The binder covers two neighbouring surfaces of a DUF7662 domain-containing protein from Deinococcus: an exposed strand edge beside a helix, and a patch of loops and short helical turns. In the starting design, the 63-residue minibinder pairs its second strand with that edge and lays its helix across both surfaces.

Target sequence: MLLLDMKKTSIRISDGEQEFSYLVSSEVAGMLIRQLNDAVFPSPISGEEASRKFDFNQIRPRYRELARHLYGREEETFCMTFSQIEDIIGKSLPASARKYNAWWANTRSHPYSAAWLDIGRRTCELDLGEETVVFQKK

Starting binder: SFLNPENTETVKLELEDDDGGPIFVEIIYPKGYSKEEVEMLIQLAFFLAEQFIRWRERRRAAQ

All structures and binding outcomes here are computed, and none is an experimental measurement.

## Variant 1: position 41

Predicted binding after p.Leu41Ile remains comparable to that of the starting design. Either side chain reaches from the binder's helix to target Thr9, suggesting that this contact tolerates a change in branching. The mutation is not kept.

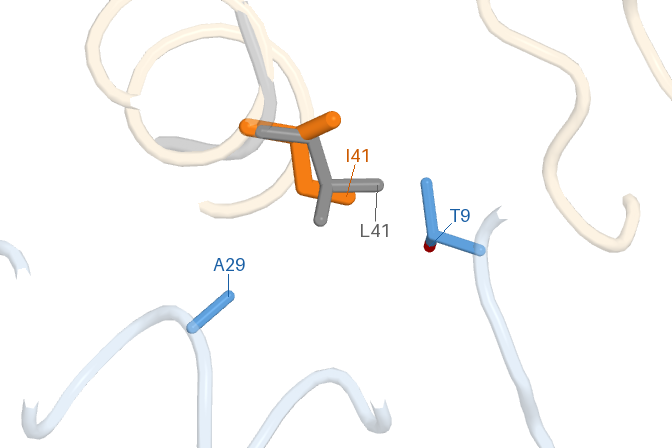
Binder p.Leu41Ile near target Thr9 and Ala29, with the old side chain gray, the new one orange and target residues blue. In every panel, a dashed line is a polar contact in that particular model; the text follows the consensus of the predictions, so the two can differ.

## Variant 2: position 48

The p.Leu48Gln variant is expected to bind more weakly than the starting design. Leucine at this helix position lies against target Ile11, Ile13 and Tyr22, whereas glutamine retains only Tyr22. A polar amide probably suits this hydrophobic patch poorly.

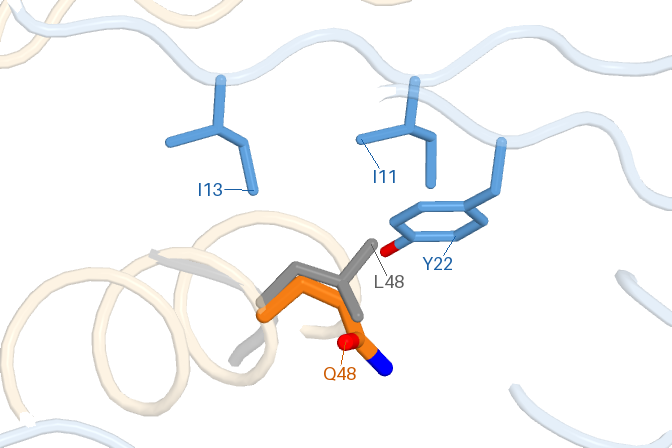
Binder p.Leu48Gln with target Ile11, Ile13 and Tyr22.

## Variant 3: positions 25 and 50

With p.Val25Gln and p.Glu50Thr, the complex is predicted to form about as readily as before. Strand position 25 still touches target Ile13. In the helix, binder Thr50 trades a salt bridge with target Arg60 for a hydrogen bond to the backbone of target Ser109. Binder Asp17 picks up the arginine, perhaps compensating.

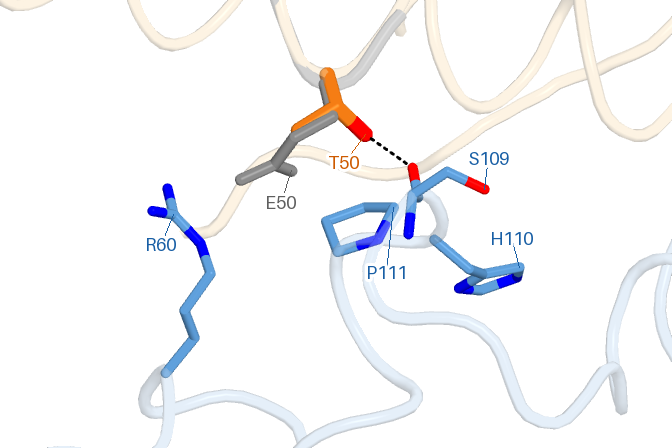
Binder p.Glu50Thr with target Arg60, Ser109, His110 and Pro111.

## Variant 4: positions 2 and 27

Following p.Phe2Trp and p.Ile27Met, modelled binding is essentially unaltered. Binder loop position 2 leaves target Leu23 and only grazes target Met6 and Ser10, while methionine preserves the strand's contact with target Ile11. The starting design stays in place.

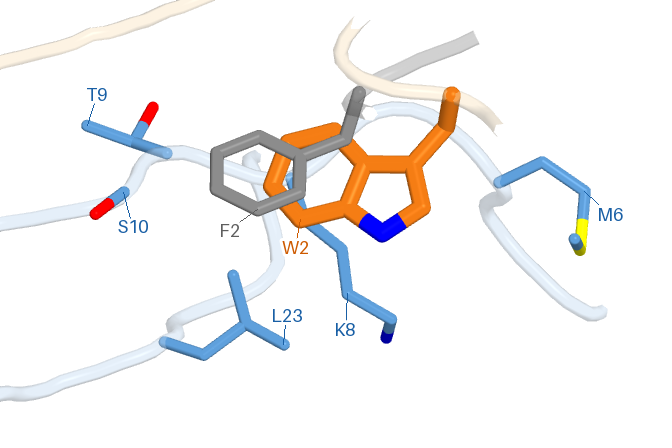
Binder p.Phe2Trp with target Met6, Ser10 and Leu23.

## Variant 5: position 50

Predicted binding improves after p.Glu50Leu. Leucine gives up the salt bridge to target Arg60 but rests against target Ser109 as well as Pro111. Binder Asp17 now pairs with that arginine, and binder Arg54 no longer crowds it with a like charge. Asp17 also does this in the threonine variant without benefit, so leucine's larger nonpolar surface is a likelier explanation. This becomes the best design so far.

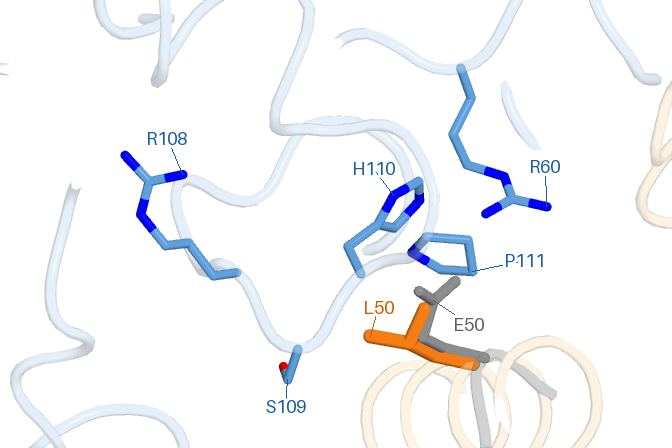
Binder p.Glu50Leu with target Arg60, Ser109 and Pro111.

## Variant 6: positions 39 and 48

The variant with p.Glu39Leu and p.Leu48Ile is expected to bind far more weakly than the best design so far. Binder Glu39, in the helix, hydrogen-bonds to the backbone of target Asn101 and Ala102, which leucine's side chain cannot do. Binder position 48 also loses target Ile11. Either loss could contribute.

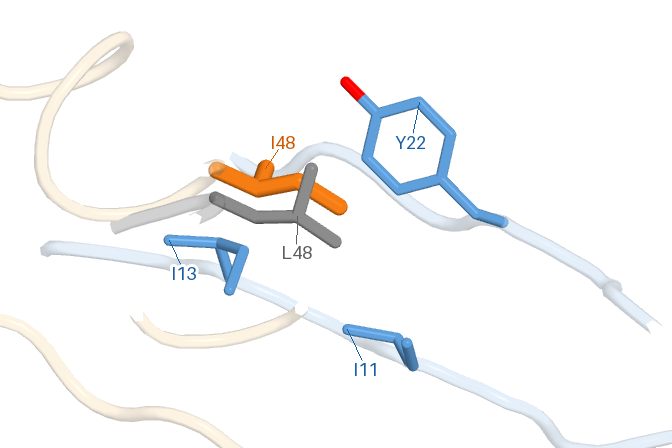
Binder p.Leu48Ile with target Ile11, Ile13 and Tyr22.

## Variant 7: positions 44 and 45

If the binder takes p.Leu44Ile and p.Ala45Leu, the complex is predicted to form far less readily. Beforehand, both helix residues touch target Ile11, and binder Leu44 also meets target Ala29, Leu32 and Ile33. The variant cannot be placed reliably on the target, so crowding is only a guess.

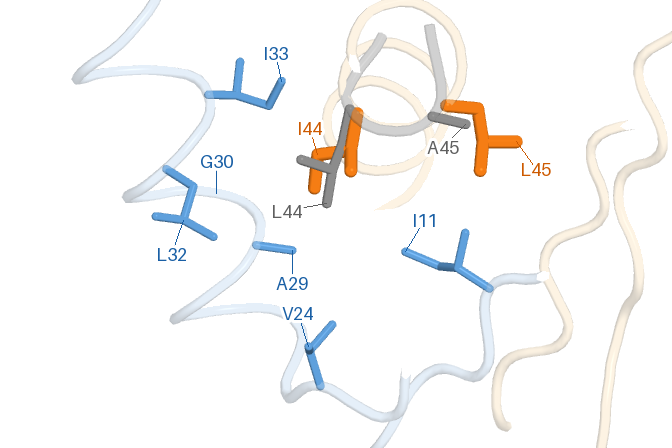
Binder p.Leu44Ile and p.Ala45Leu with target Ile11, Ala29, Leu32 and Ile33.

## Variant 8: position 3

Following p.Leu3Phe, computed binding is about the same. Leucine in this binder loop touches target Lys8, while phenylalanine finds no lasting partner, so the contact appears dispensable.

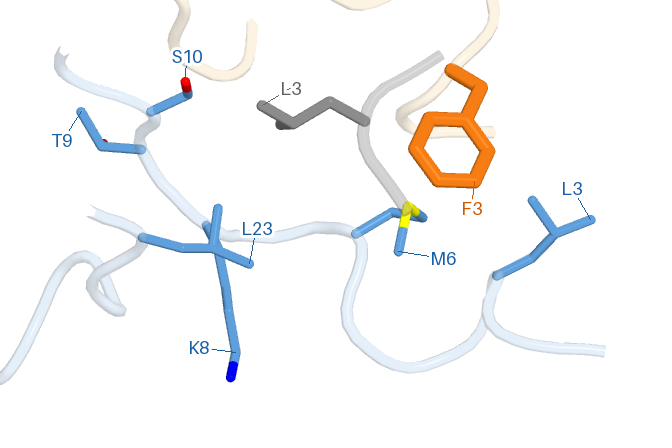
Binder p.Leu3Phe with target Met6, Lys8 and Ser10.

## Variant 9: position 13

Predicted binding after p.Leu13Phe remains comparable. This residue in the binder's first strand shifts from target Tyr100 to target Ser96, apparently an even exchange, and the mutation is not carried forward.

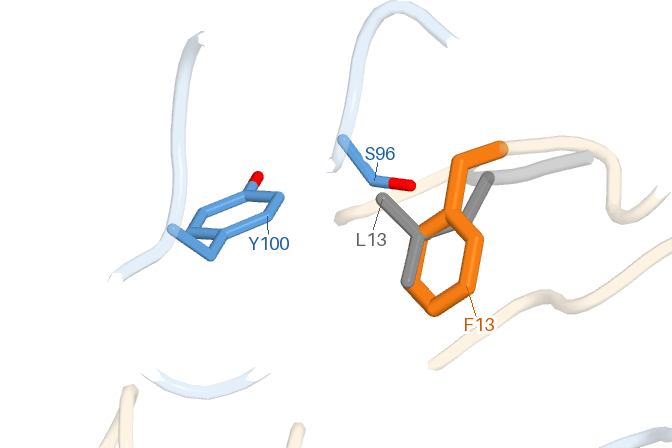
Binder p.Leu13Phe with target Ser96 and Tyr100.

## Variant 10: positions 45 and 52

The variant with p.Ala45Val and p.Phe52Trp is expected to bind far more weakly than the best design so far. Valine still meets target Ile11, but tryptophan loses target Gln18. Binder Ile27 and Ala49 also part from target Ile11 and Ile13, respectively, as though the added bulk on the helix pries the surfaces apart.

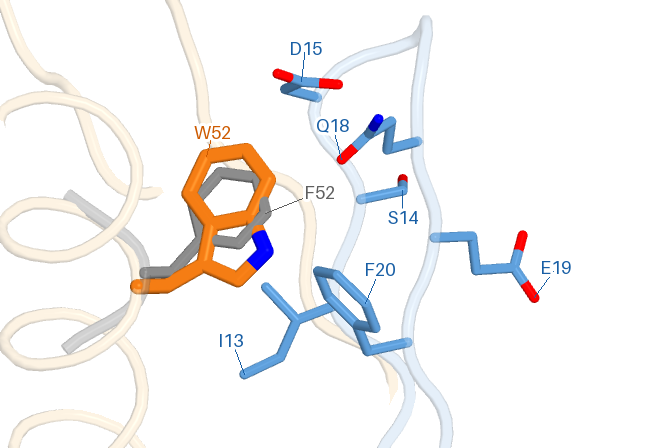
Binder p.Phe52Trp with target Ile13, Asp15, Gln18 and Phe20.

## Variant 11: positions 28 and 46

With p.Ile28Val and p.Phe46Tyr, the complex is predicted to form more readily. Valine preserves the strand's backbone hydrogen bond with target Ser10. Tyrosine keeps the helix's aromatic ring among target Ala102, Trp103, His110 and Pro111 and adds a hydrogen bond to target Ser96. That bond plausibly explains the gain, although neither mutation is tested alone. Both join p.Glu50Leu in the best design so far.

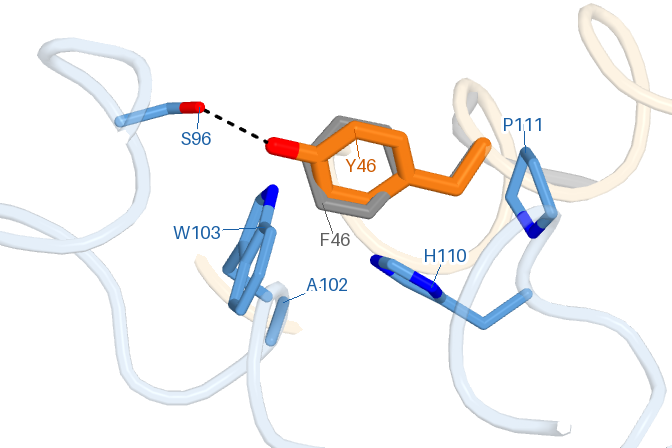
Binder p.Phe46Tyr with target Ser96, Ala102, Trp103, His110 and Pro111.

## Variant 12: positions 18 and 48

Following p.Asp18Leu and p.Leu48Ile, modelled binding is reduced. Binder Asp18, in a loop, makes a salt bridge with target Arg62 and a hydrogen bond to its backbone; leucine merely brushes target Arg60 and Tyr112. Isoleucine at binder position 48 again loses target Ile11, despite reaching Ile13. The two effects cannot be separated.

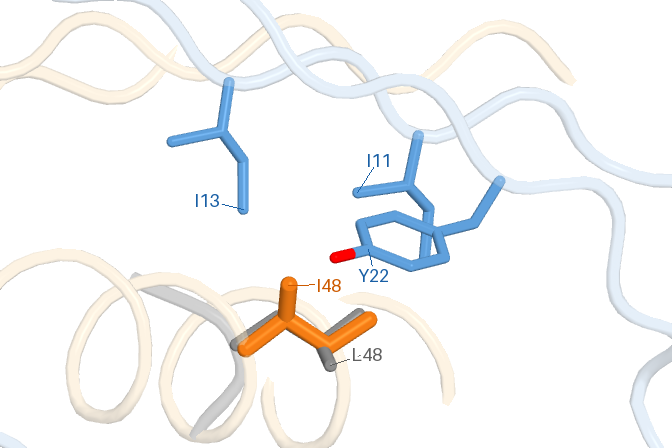
Binder p.Leu48Ile with target Ile11, Ile13 and Tyr22.

## Variant 13: positions 15 and 45

Predicted binding deteriorates sharply after p.Leu15Arg and p.Ala45Tyr. Before the change, binder Leu15 in the first strand lies against target Pro111 and Tyr112, and binder Ala45 against target Ile11. No dependable arrangement emerges afterwards, leaving the new charge and the added bulk as untested explanations.

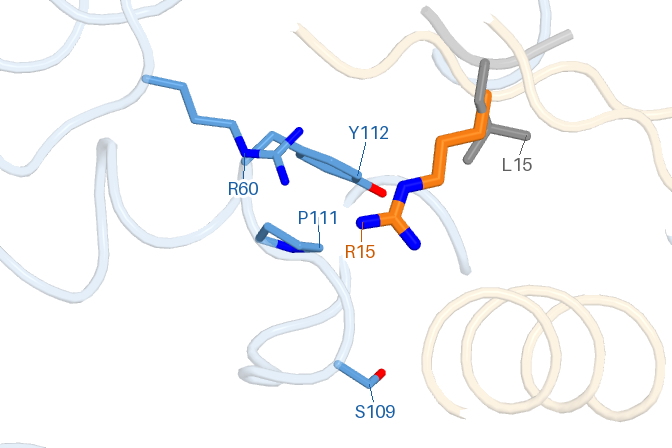
Binder p.Leu15Arg with target Arg60, Pro111 and Tyr112.

## Variant 14: positions 26 and 30

The variant with p.Glu26Pro and p.Pro30His is expected to bind more weakly than the best design so far. Histidine keeps the contact with target Lys7. Binder Pro26 retains backbone bonding to target Arg12 but loses the salt bridge, and proline may also strain the paired strand.

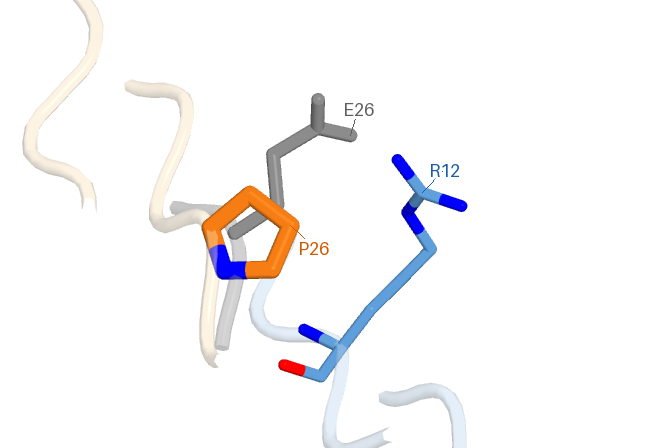
Binder p.Glu26Pro with target Arg12.

## Variant 15: positions 24 and 28

If the binder takes p.Phe24Trp and p.Val28Leu, the complex is predicted to form about as readily. Backbone bonds to target Ser14 and Ser10 persist, and tryptophan adds a contact with target Asp15. These strand positions seem to work mainly through their backbone. Neither mutation is kept.

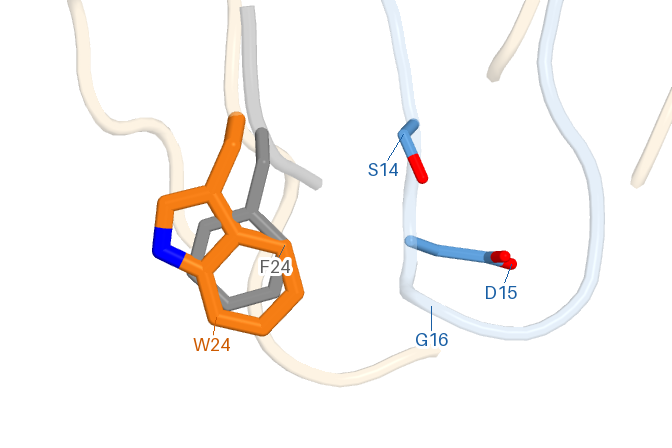
Binder p.Phe24Trp with target Ser14, Asp15 and Gly16.

## Variant 16: positions 41 and 52

Following p.Leu41Glu and p.Phe52Met, computed binding is reduced. Glutamate gains a hydrogen bond to target Thr9, while methionine loses contact with target Asp15. The cost may come from partly burying a charge, removing an aromatic ring, or both.

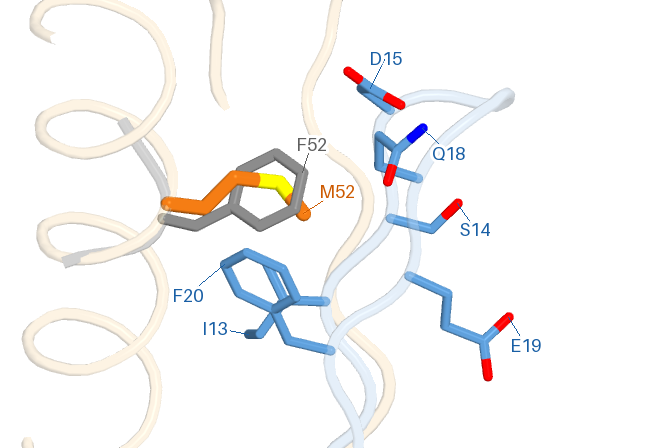
Binder p.Phe52Met with target Ile13, Asp15, Gln18 and Phe20.

## Variant 17: positions 26 and 52

Predicted binding deteriorates after p.Glu26Asp and p.Phe52Tyr. Aspartate preserves the backbone bond and salt bridge with target Arg12. Tyrosine hydrogen-bonds to target Asp15 but leaves target Ile13 and Ser14, and binder Trp55 loses target Phe20. The lost packing may outweigh the new bond.

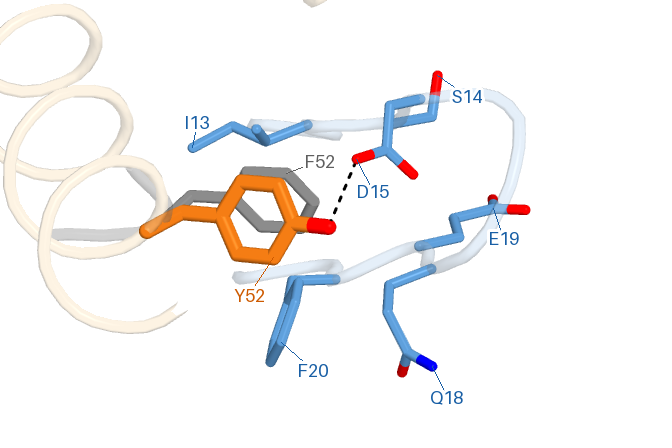
Binder p.Phe52Tyr with target Ile13, Ser14, Asp15 and Phe20.

## Variant 18: position 39

The p.Glu39Gln variant is expected to bind more weakly than the best design so far. Glutamine keeps the hydrogen bond to the backbone of target Ala102 but loses the one to Asn101, along with packing against target Tyr100 and Asn101. A carboxylate probably suits these backbone groups better because both its oxygens accept hydrogen bonds, which also fits the earlier leucine result.

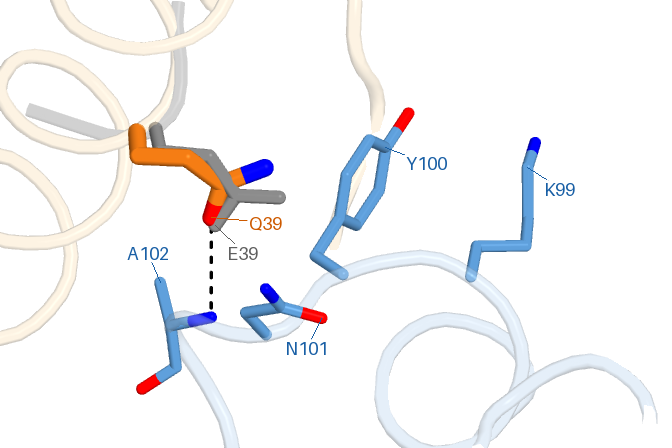
Binder p.Glu39Gln with target Tyr100, Asn101 and Ala102.

## Variant 19: position 18

With p.Asp18Glu, the complex is predicted to form about as readily. Glutamate keeps the salt bridge to target Arg62, loses the bond to its backbone and gains a salt bridge to target Lys91. These changes appear to balance, and aspartate stays.

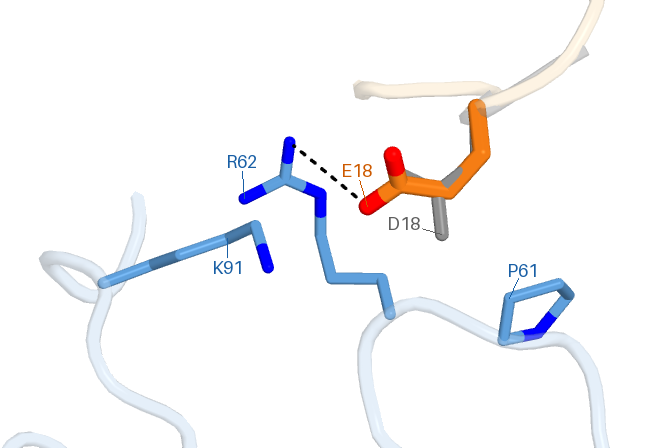
Binder p.Asp18Glu with target Pro61, Arg62 and Lys91.

## What the predictions favor

The best design overall is variant 11, which carries p.Ile28Val, p.Phe46Tyr and p.Glu50Leu and is predicted to bind far better than the start.

Final binder: SFLNPENTETVKLELEDDDGGPIFVEIVYPKGYSKEEVEMLIQLAYFLALQFIRWRERRRAAQ

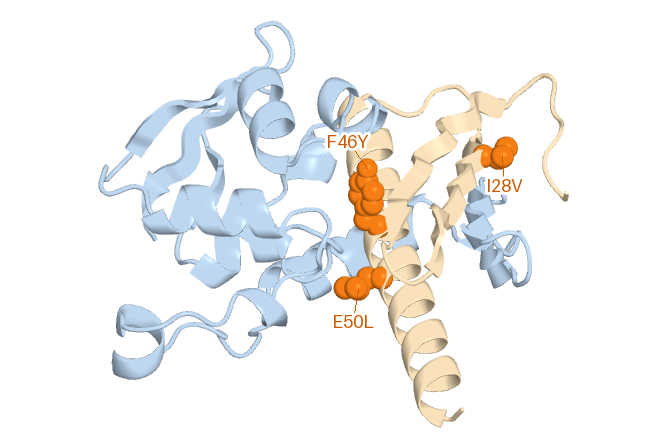
The final complex, with the target pale blue, the binder pale orange and side chains that differ from the start as orange spheres.

The predictions favor a binder strand whose positions 24, 26 and 28 pair with the backbone of target Ser14, Arg12 and Ser10. Side chains at 24 and 28 have some latitude. Glutamate is the safest choice at 26, though its replacements are tested only in pairs.

Beside that strand, target Ile11 and Ile13 call for a closely fitted hydrophobic helix face, supplied by binder Leu44, Ala45, Leu48 and Phe52. Every variant that enlarges position 45 fares far worse, and every variant that replaces 48 or 52 loses predicted binding. Among these mutations, only p.Leu48Gln is tested alone.

On the target's loop-rich patch, the predictions favor binder Glu39 to accept backbone hydrogen bonds, nonpolar Leu50 against target Ser109 and Pro111, and probably binder Tyr46 to reach target Ser96. Either acidic residue serves at binder position 18, facing target Arg62. Larger aromatics at binder positions 2, 3, 13 and 24 bring no evident benefit. The changes to avoid in the binder are added bulk at 45, polar or beta-branched residues at 48, replacement of phenylalanine at 52, and loss of the carboxylate at 39.